Antibody Fv design against a Mameliella sensor kinase

The target is the sensory box histidine kinase/response regulator from Mameliella, possibly just one domain of it.

Target sequence: MESSVHLTDATKILVIEDNGPFLAALADTLEMIGYAVEQLSDPARALNRVASAPGFDILVIDLHLGASLSGTEVAQAARQSAPDLPVIFLTGGQTDGPPPTLASSELVMKTDGPMALRDALDRASAALAD

Starting Fv (heavy chain H: and light chain L:, each numbered sequentially; unprefixed residues are the target's): VH: QVQLQQSGAELVKPGASVKLSCKASGYTFTDDDVYWVKQRPGQGLEWIGEIFTQADIRNFNEKFKSKATLTVDKSSSTAYMQLSSLTSEDSAVYYCTRHGSSLYWGQGTLVTVSA VL: DIQMTQSPASLSVSVGETVTITCRASENVGLFLAWYQQKQGKSPQLLVYAAKYLADGVPSRFSGSGSGTQYSLKINSLQSEDFGSYYCQHHYKGQITFGGGTKLEIK

In silico complex, binder last:
Amino acid sequence: MESSVHLTDATKILVIEDNGPFLAALADTLEMIGYAVEQLSDPARALNRVASAPGFDILVIDLHLGASLSGTEVAQAARQSAPDLPVIFLTGGQTDGPPPTLASSELVMKTDGPMALRDALDRASAALAD
Amino acid sequence: QVQLQQSGAELVKPGASVKLSCKASGYTFTDDDVYWVKQRPGQGLEWIGEIFTQADIRNFNEKFKSKATLTVDKSSSTAYMQLSSLTSEDSAVYYCTRHGSSLYWGQGTLVTVSA
Amino acid sequence: DIQMTQSPASLSVSVGETVTITCRASENVGLFLAWYQQKQGKSPQLLVYAAKYLADGVPSRFSGSGSGTQYSLKINSLQSEDFGSYYCQHHYKGQITFGGGTKLEIK
């Protein structure tokens, strides 16, 4: 019998980033590492996606989405749906808004390169196993 | 320009099935979900379900789980909803829409179930 | 399932009046609340998302407010083009529910 209860064992990341080329490059890198990545480039759709099933295991989100709705607001809403959801905020420079206050969240600068994000994802993935 | 073009009105008999289409243009179809909404004449809006085009995963209002079947054809950027075992309660306008953006509702498809 | 109780069911009002429509959720829906307008014979159109942000192109006479379980849509200085039906809508816990609607008729 070759049937298996394991349909996928890749950790699923939702990445919300309104810079399309950056989002695509980031997703390629994370998929090379072994994550399943869902891309979302339109901030106006973020709340509907975080409210929908199926869920995802980790949220990676730009702190500044270039719209009225902030990355912090989206992350807070996502935690209402999934209270233990790990969140990693991306920033392009110095923090311009209120700092994130969510438990089990990190802030990663886009300019620190892909290793900083990978290290944050390793910690987030370890938290999922708990 | 985002556009959702729905198929034309249907006049069908009780017990039959009907398949409604919703063709998307002006965006990358696989970046999105498609929702379906029912509105009976003179009544409010009812969510039927959604299909995630990236993952081919479906989520339903329990009321419609046995009534509606949702599919996509990625090559034609078209979402489909099949309604089965039609009764007069299924006579309504059916809308498709994309995730949360109000400007991107289809124009609606009228389904009339009449003996 | 989360219930949405919308009131009033209908209003007859004059141009220039201020209208408030309310929506109560059976549990805390946070920012997962939207308001839609539907004019006769047309598809619904988004007015407000995330409880309080106006959708693009929506006139500033509309405003959304509330949090938790209590939400309102306010229309200041109502115009003849504003008549039609209004719906609140939650999208929360993988489900979407619309309120029962408010039919706004102009005297």

All structures and binding effects below come from computational prediction, with nothing measured at the bench.

1. Upon H:Asn59Asp/H:Ser101Tyr/L:Asn28Gln, the complex is predicted to form far less readily than with the working design, here still the starting Fv. The mutant cannot be placed reliably on the target. Originally, H:Asn59 has no lasting contact, H:Ser101 in CDR-H3 grazes Asp42 and Arg45, and L:Asn28 in CDR-L1 has a backbone hydrogen bond to Gln80. Tyrosine may be too bulky there, but any of the three replacements could be responsible. None is kept.

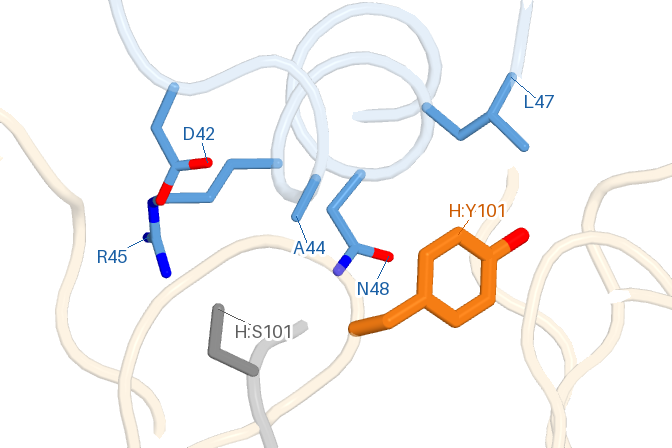
H:Ser101Tyr overlaid on the earlier pose near Asp42, Arg45 and Asn48, with the old side chain gray, the new one orange and target residues blue. Only one of the repeated predictions is pictured each time, with dashes for its possible hydrogen bonds; the text counts only contacts that most of the models share.

2. Against the working design, H:Glu50Ser scores far worse for predicted binding. The CDR-H2 glutamate hydrogen-bonds to Ser52 in a target loop, while the serine mutant finds no convincing pose. Serine can hydrogen-bond too, but it is shorter and uncharged, so it probably cannot span the gap. Glutamate stays.

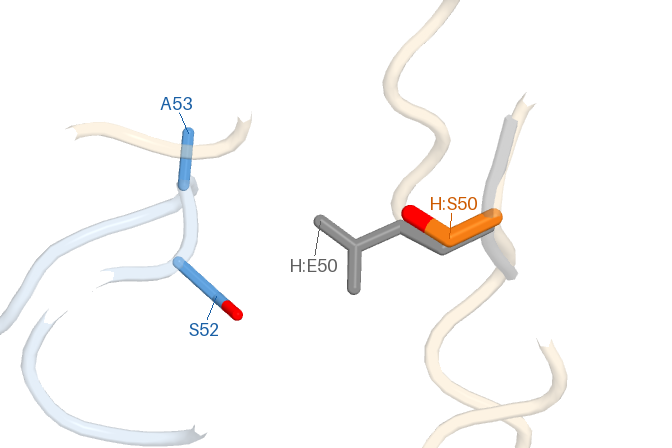
H:Glu50Ser overlaid on the earlier pose beside Ser52 and Ala53.

3. Carrying H:Ser102Lys, the binder is predicted to bind better than the working design. This CDR-H3 serine has no regular partner, whereas lysine just reaches Asp42, plausibly adding some charge attraction. The surroundings of Arg45 also change: H:Asp31 now rests against it, the salt bridge from H:Asp32 goes, and so does the close approach of the like-charged H:Arg98. Relief of that repulsion may contribute. The lysine joins the working design.

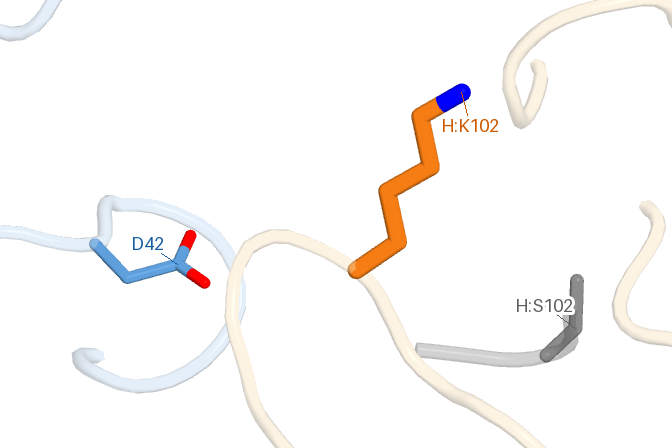
H:Ser102Lys near Asp42, with the old binder overlaid on the new pose.

4. The way I see it, H:Ser101Asp is a large loss for predicted binding. In the working design, this serine has a backbone hydrogen bond to Asp42, and with aspartate no dependable pose emerges. Two neighboring carboxylates would be expected to repel. Together with the tyrosine in mutant 1, this suggests that a small, neutral residue suits the spot, and serine is retained.

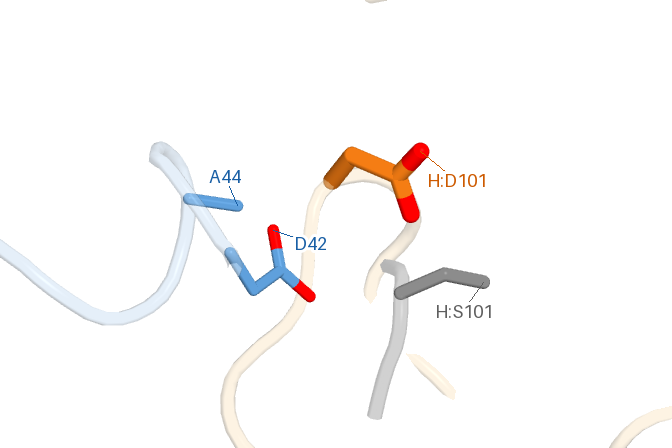
H:Ser101Asp overlaid on the earlier pose next to Asp42 and Ala44.

5. Upon H:Gly100Thr/L:Tyr92Leu/L:Ile96Trp, the modelled complex forms more readily. H:Gly100 only brushes Asp42, and threonine brushes Arg45 as well. In CDR-L3, L:Tyr92 packs against Gln80 and hydrogen-bonds to it, while leucine lies loosely near Ala51, Gln80 and Ser81. Neither residue at L:96 holds a target contact. The clearer gains are indirect: H:His99 gives up its hydrogen bond to Asn48 for one to Asp42 and a backbone one to Arg45, and L:Phe32 extends onto Gln80, although H:Asp31 loosens from Arg45. The loops may be seating better, but no single replacement can be credited. All three carry forward.

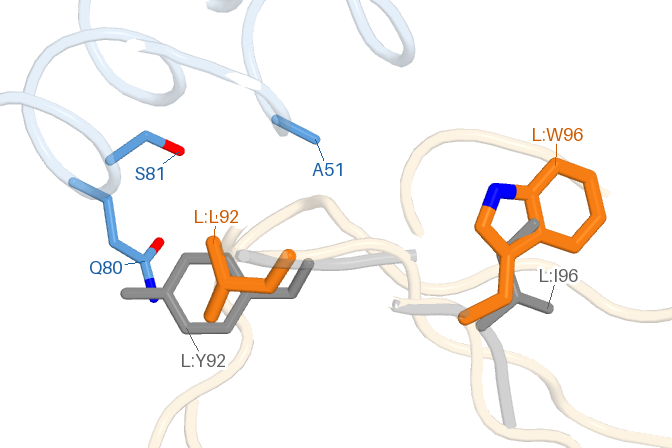
L:Tyr92Leu and L:Ile96Trp, shown with Ala51, Gln80 and Ser81.

6. Compared with the working design, L:Leu33Phe comes out better in predicted binding. Neither side chain at this CDR-L1 position engages the target. Nearby, L:His91 shifts its packing from Ala51 to Leu47, and L:Lys93 loses a main-chain hydrogen bond with Ala51. These contacts do not clearly explain the gain, though the larger ring might support the binding loops from within. Phenylalanine is kept.

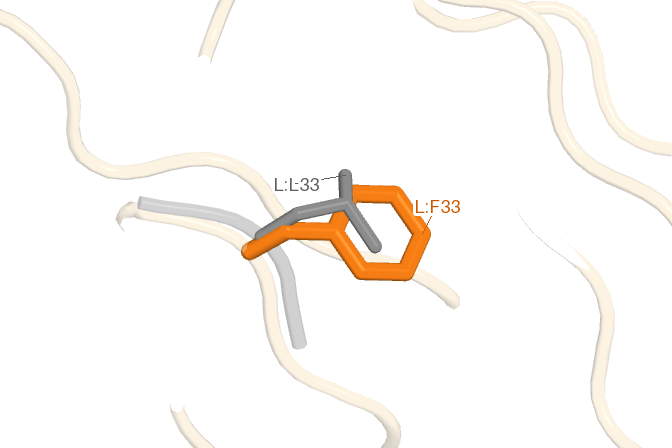
L:Leu33Phe, with no target residue close enough to be drawn.

7. Carrying L:Gly94Val, the binder is expected to bind far worse than the working design. The CDR-L3 glycine makes a backbone-to-backbone hydrogen bond with Ala51 at the end of a target helix, and the valine mutant has no trustworthy pose. Lacking a side chain, glycine permits close approaches and unusual backbone angles, either of which valine could prevent. Glycine remains.

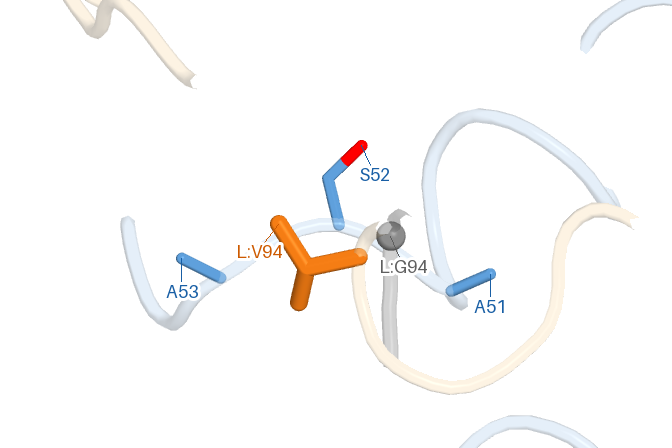
L:Gly94Val beside Ala51, Ser52 and Ala53.

8. I read H:Asp31Ile as a loss for predicted binding. The CDR-H1 aspartate only skims Arg45, while isoleucine makes a backbone hydrogen bond to it, and L:Lys93 regains its bond with Ala51. However, H:His99 loses both its hydrogen bond to Asp42 and its packing against Ala44. Those losses, along with removing a negative charge near an arginine, may outweigh the new bonds. Aspartate stays.

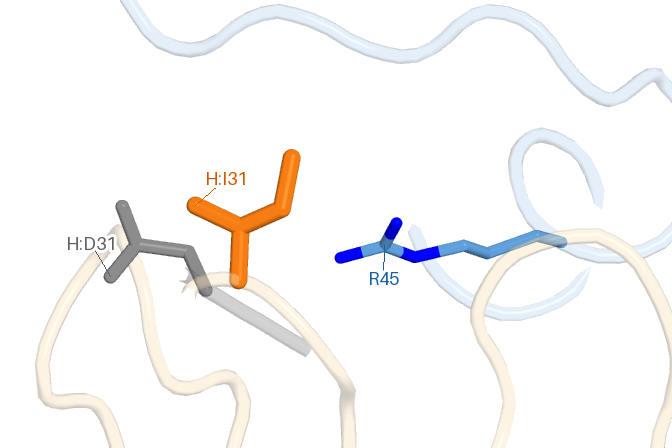
H:Asp31Ile next to Arg45.

9. Upon L:Tyr49Arg, the complex is predicted to form much less readily. This framework tyrosine lies against Ala44 and Leu69 and hydrogen-bonds to Ser68. Arginine keeps the hydrogen bond but neither packing contact, so a flexible, charged chain seems a poor substitute for a ring on this nonpolar patch. In addition, L:Tyr53 stops packing against Glu73, and H:His99 leaves Asp42 and Ala44 for Asn48. The return of the bond between L:Lys93 and Ala51 does not compensate, and the replacement is dropped.

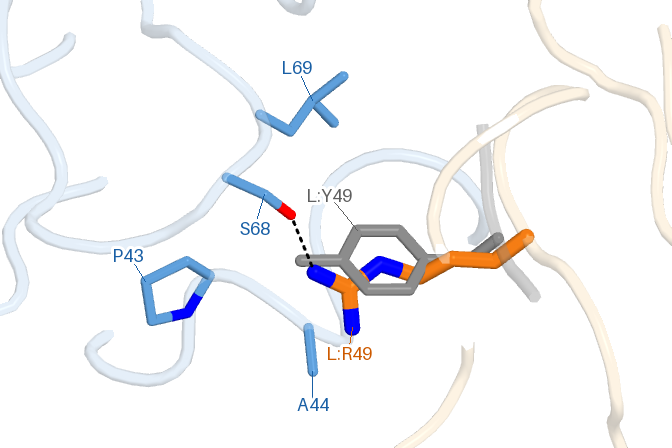
L:Tyr49Arg among Pro43, Ala44, Ser68 and Leu69.

10. Relative to the working design, H:Asp33Gln/H:Phe52Leu/H:Thr100Glu is far worse in computed binding. H:Asp33 in CDR-H1 packs against Arg45 and forms a salt bridge with it, whereas neutral glutamine turns to Asn48 and hydrogen-bonds to its backbone. Leucine at H:52 preserves the contacts with Arg49 and Ser52. Glutamate at H:100 stays marginal, like threonine, but brings a negative charge near Asp42. H:Asp31 takes over the salt bridge to Arg45 while coming close to the acidic Glu38. H:His99 loses Asp42 and Ala44, and L:Tyr49 also loses Ala44. Poorly placed charges are a plausible cause, though the three effects cannot be separated. None carries forward.

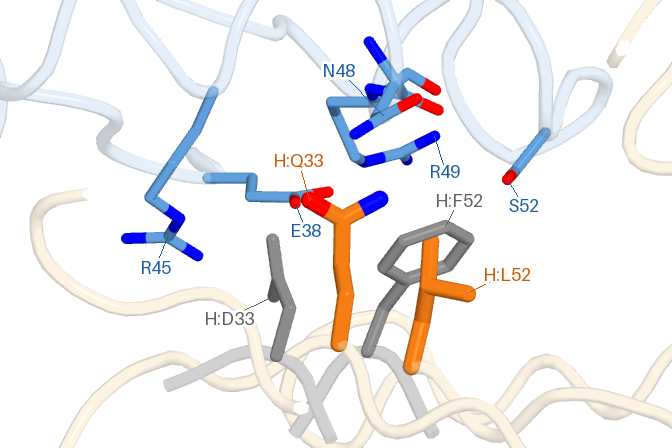
H:Phe52Leu and H:Asp33Gln, shown with Glu38, Arg45, Asn48, Arg49 and Ser52.

11. Carrying H:Phe52Ile/H:Ala55Arg/L:Val29Ser, the binder is modelled to bind worse than the working design. Isoleucine keeps the phenylalanine's contact with Arg49 but loses Ser52. H:Ala55 sits at the fringe of the site, while arginine reaches Lys12 and Glu38 on the target's strands, forming a salt bridge with Glu38 and a hydrogen bond to the Gly55 backbone. It also approaches the like-charged Arg49. L:29 only grazes Gln80 either way. Elsewhere, light-chain contacts shuffle around Leu47 and Ala51, H:Asp33 packs less well against Arg45, and L:Tyr49 loses its bond to Ser68. The new salt bridge apparently fails to offset the combined costs, so the working design stands.

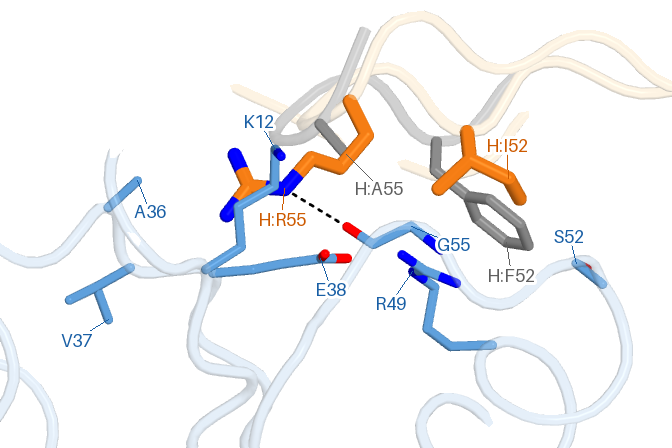
H:Ala55Arg and H:Phe52Ile near Lys12, Glu38, Arg49, Ser52 and Gly55.

12. To my eye, H:Asp33Glu/L:Tyr53Asp/L:Lys93Ser is a large loss for predicted binding. The Fv adopts a different pose. H:33 leaves Arg45, hydrogen-bonds to Gln39 and ends up near the acidic Asp28 and Glu31. L:Tyr53 in CDR-L2 had packed against Ser68, Leu69 and Glu73 and hydrogen-bonded to Glu73, while aspartate pairs with Arg118 instead. L:93 moves from the edge of Ala51 and Ser81 to Pro21. Swapping a ring for an acid beside Glu73 could well destabilize the original pose, but that replacement is not tested alone. All three are discarded.

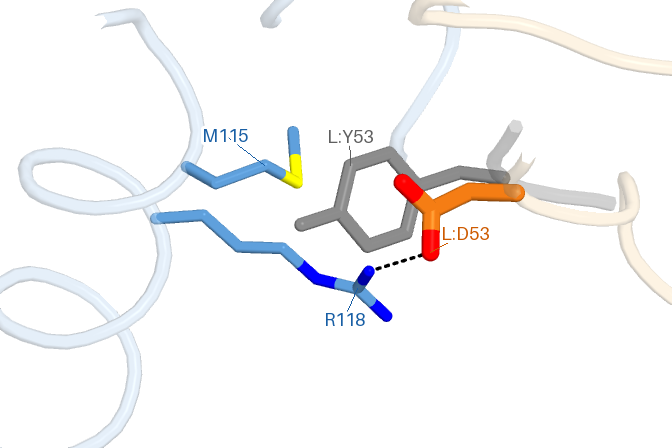
L:Tyr53Asp near Met115 and Arg118, with the old binder overlaid on the new pose.

13. Upon L:Tyr49Val, the modelled complex forms far less readily. Valine still touches Ala44 but reaches neither Leu69 nor Ser68. Arginine in mutant 9 kept only the hydrogen bond, and valine keeps only part of the packing. Both lose Leu69, which suggests that tyrosine's broad ring, tipped with a hydroxyl, is what fits. Tyrosine stays.

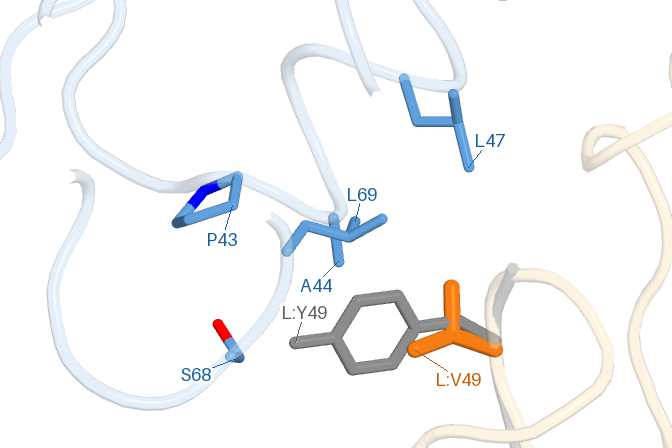
L:Tyr49Val with Ala44, Leu47, Ser68 and Leu69.

14. Measured against the working design in the model, H:Ile57Gln/L:Lys52Tyr/L:Gly94His gives far worse predicted binding. No credible pose results. Beforehand, H:Ile57 rests on Gly55, L:Lys52 lightly contacts Glu73, and L:Gly94 bonds to the Ala51 backbone. Since valine alone at L:94 has the same effect, losing the glycine may be enough, and the other two replacements cannot be judged. None is kept.

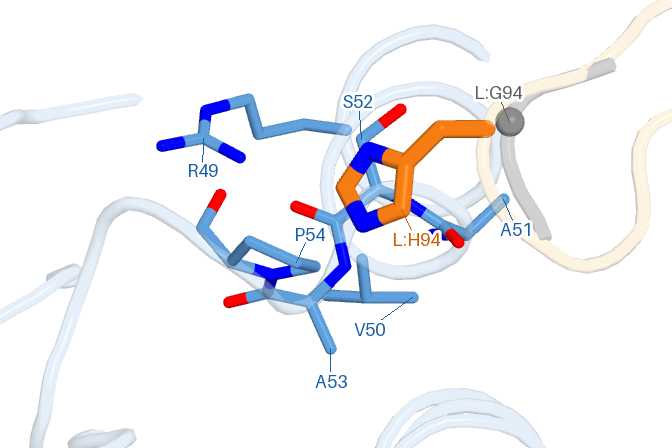
L:Gly94His overlaid on the earlier pose beside the target stretch from Arg49 to Pro54.

The best design overall is mutant 6, combining H:Gly100Thr/H:Ser102Lys/L:Leu33Phe/L:Tyr92Leu/L:Ile96Trp. It has a confidently modelled interface and is predicted to bind far better than the starting Fv.

Final sequence: VH: QVQLQQSGAELVKPGASVKLSCKASGYTFTDDDVYWVKQRPGQGLEWIGEIFTQADIRNFNEKFKSKATLTVDKSSSTAYMQLSSLTSEDSAVYYCTRHTSKLYWGQGTLVTVSA VL: DIQMTQSPASLSVSVGETVTITCRASENVGLFFAWYQQKQGKSPQLLVYAAKYLADGVPSRFSGSGSGTQYSLKINSLQSEDFGSYYCQHHLKGQWTFGGGTKLEIK

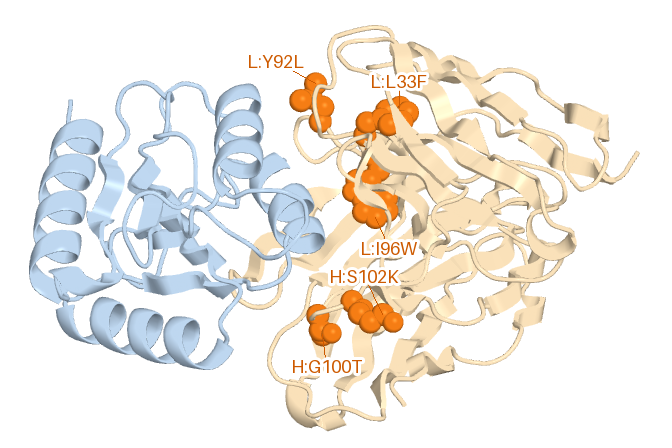
The whole final complex, with the target pale blue, the binder pale orange and side chains that differ from the start as orange spheres.

For this target, the predictions favor gripping the helix from Ala44 to Ala51 and its neighbors with aromatic side chains. L:Phe32 covers Leu47, Val50, Ala51, Ala77 and Gln80, L:His91 meets Leu47 and Asn48, and H:Phe52 lies against Arg49 and Ser52. Tyrosines at L:49 and L:53 cover Leu69 while hydrogen-bonding to Ser68 and Glu73, respectively. The favored polar partners are an acid at H:33 for Arg45, a long acid at H:50 for Ser52, and H:His99 and H:Lys102 near Asp42. Replacements at these positions are best supported by single mutants for L:49, H:50 and H:102, while the rest rely on modelled contacts or combined replacements.

The predictions also favor glycine at L:94, a small neutral residue at H:101, aspartate at H:31 and phenylalanine behind the interface at L:33. They argue against acids beside Asp42 and probably Glu73, any side chain at L:94, and giving up the ring at L:49.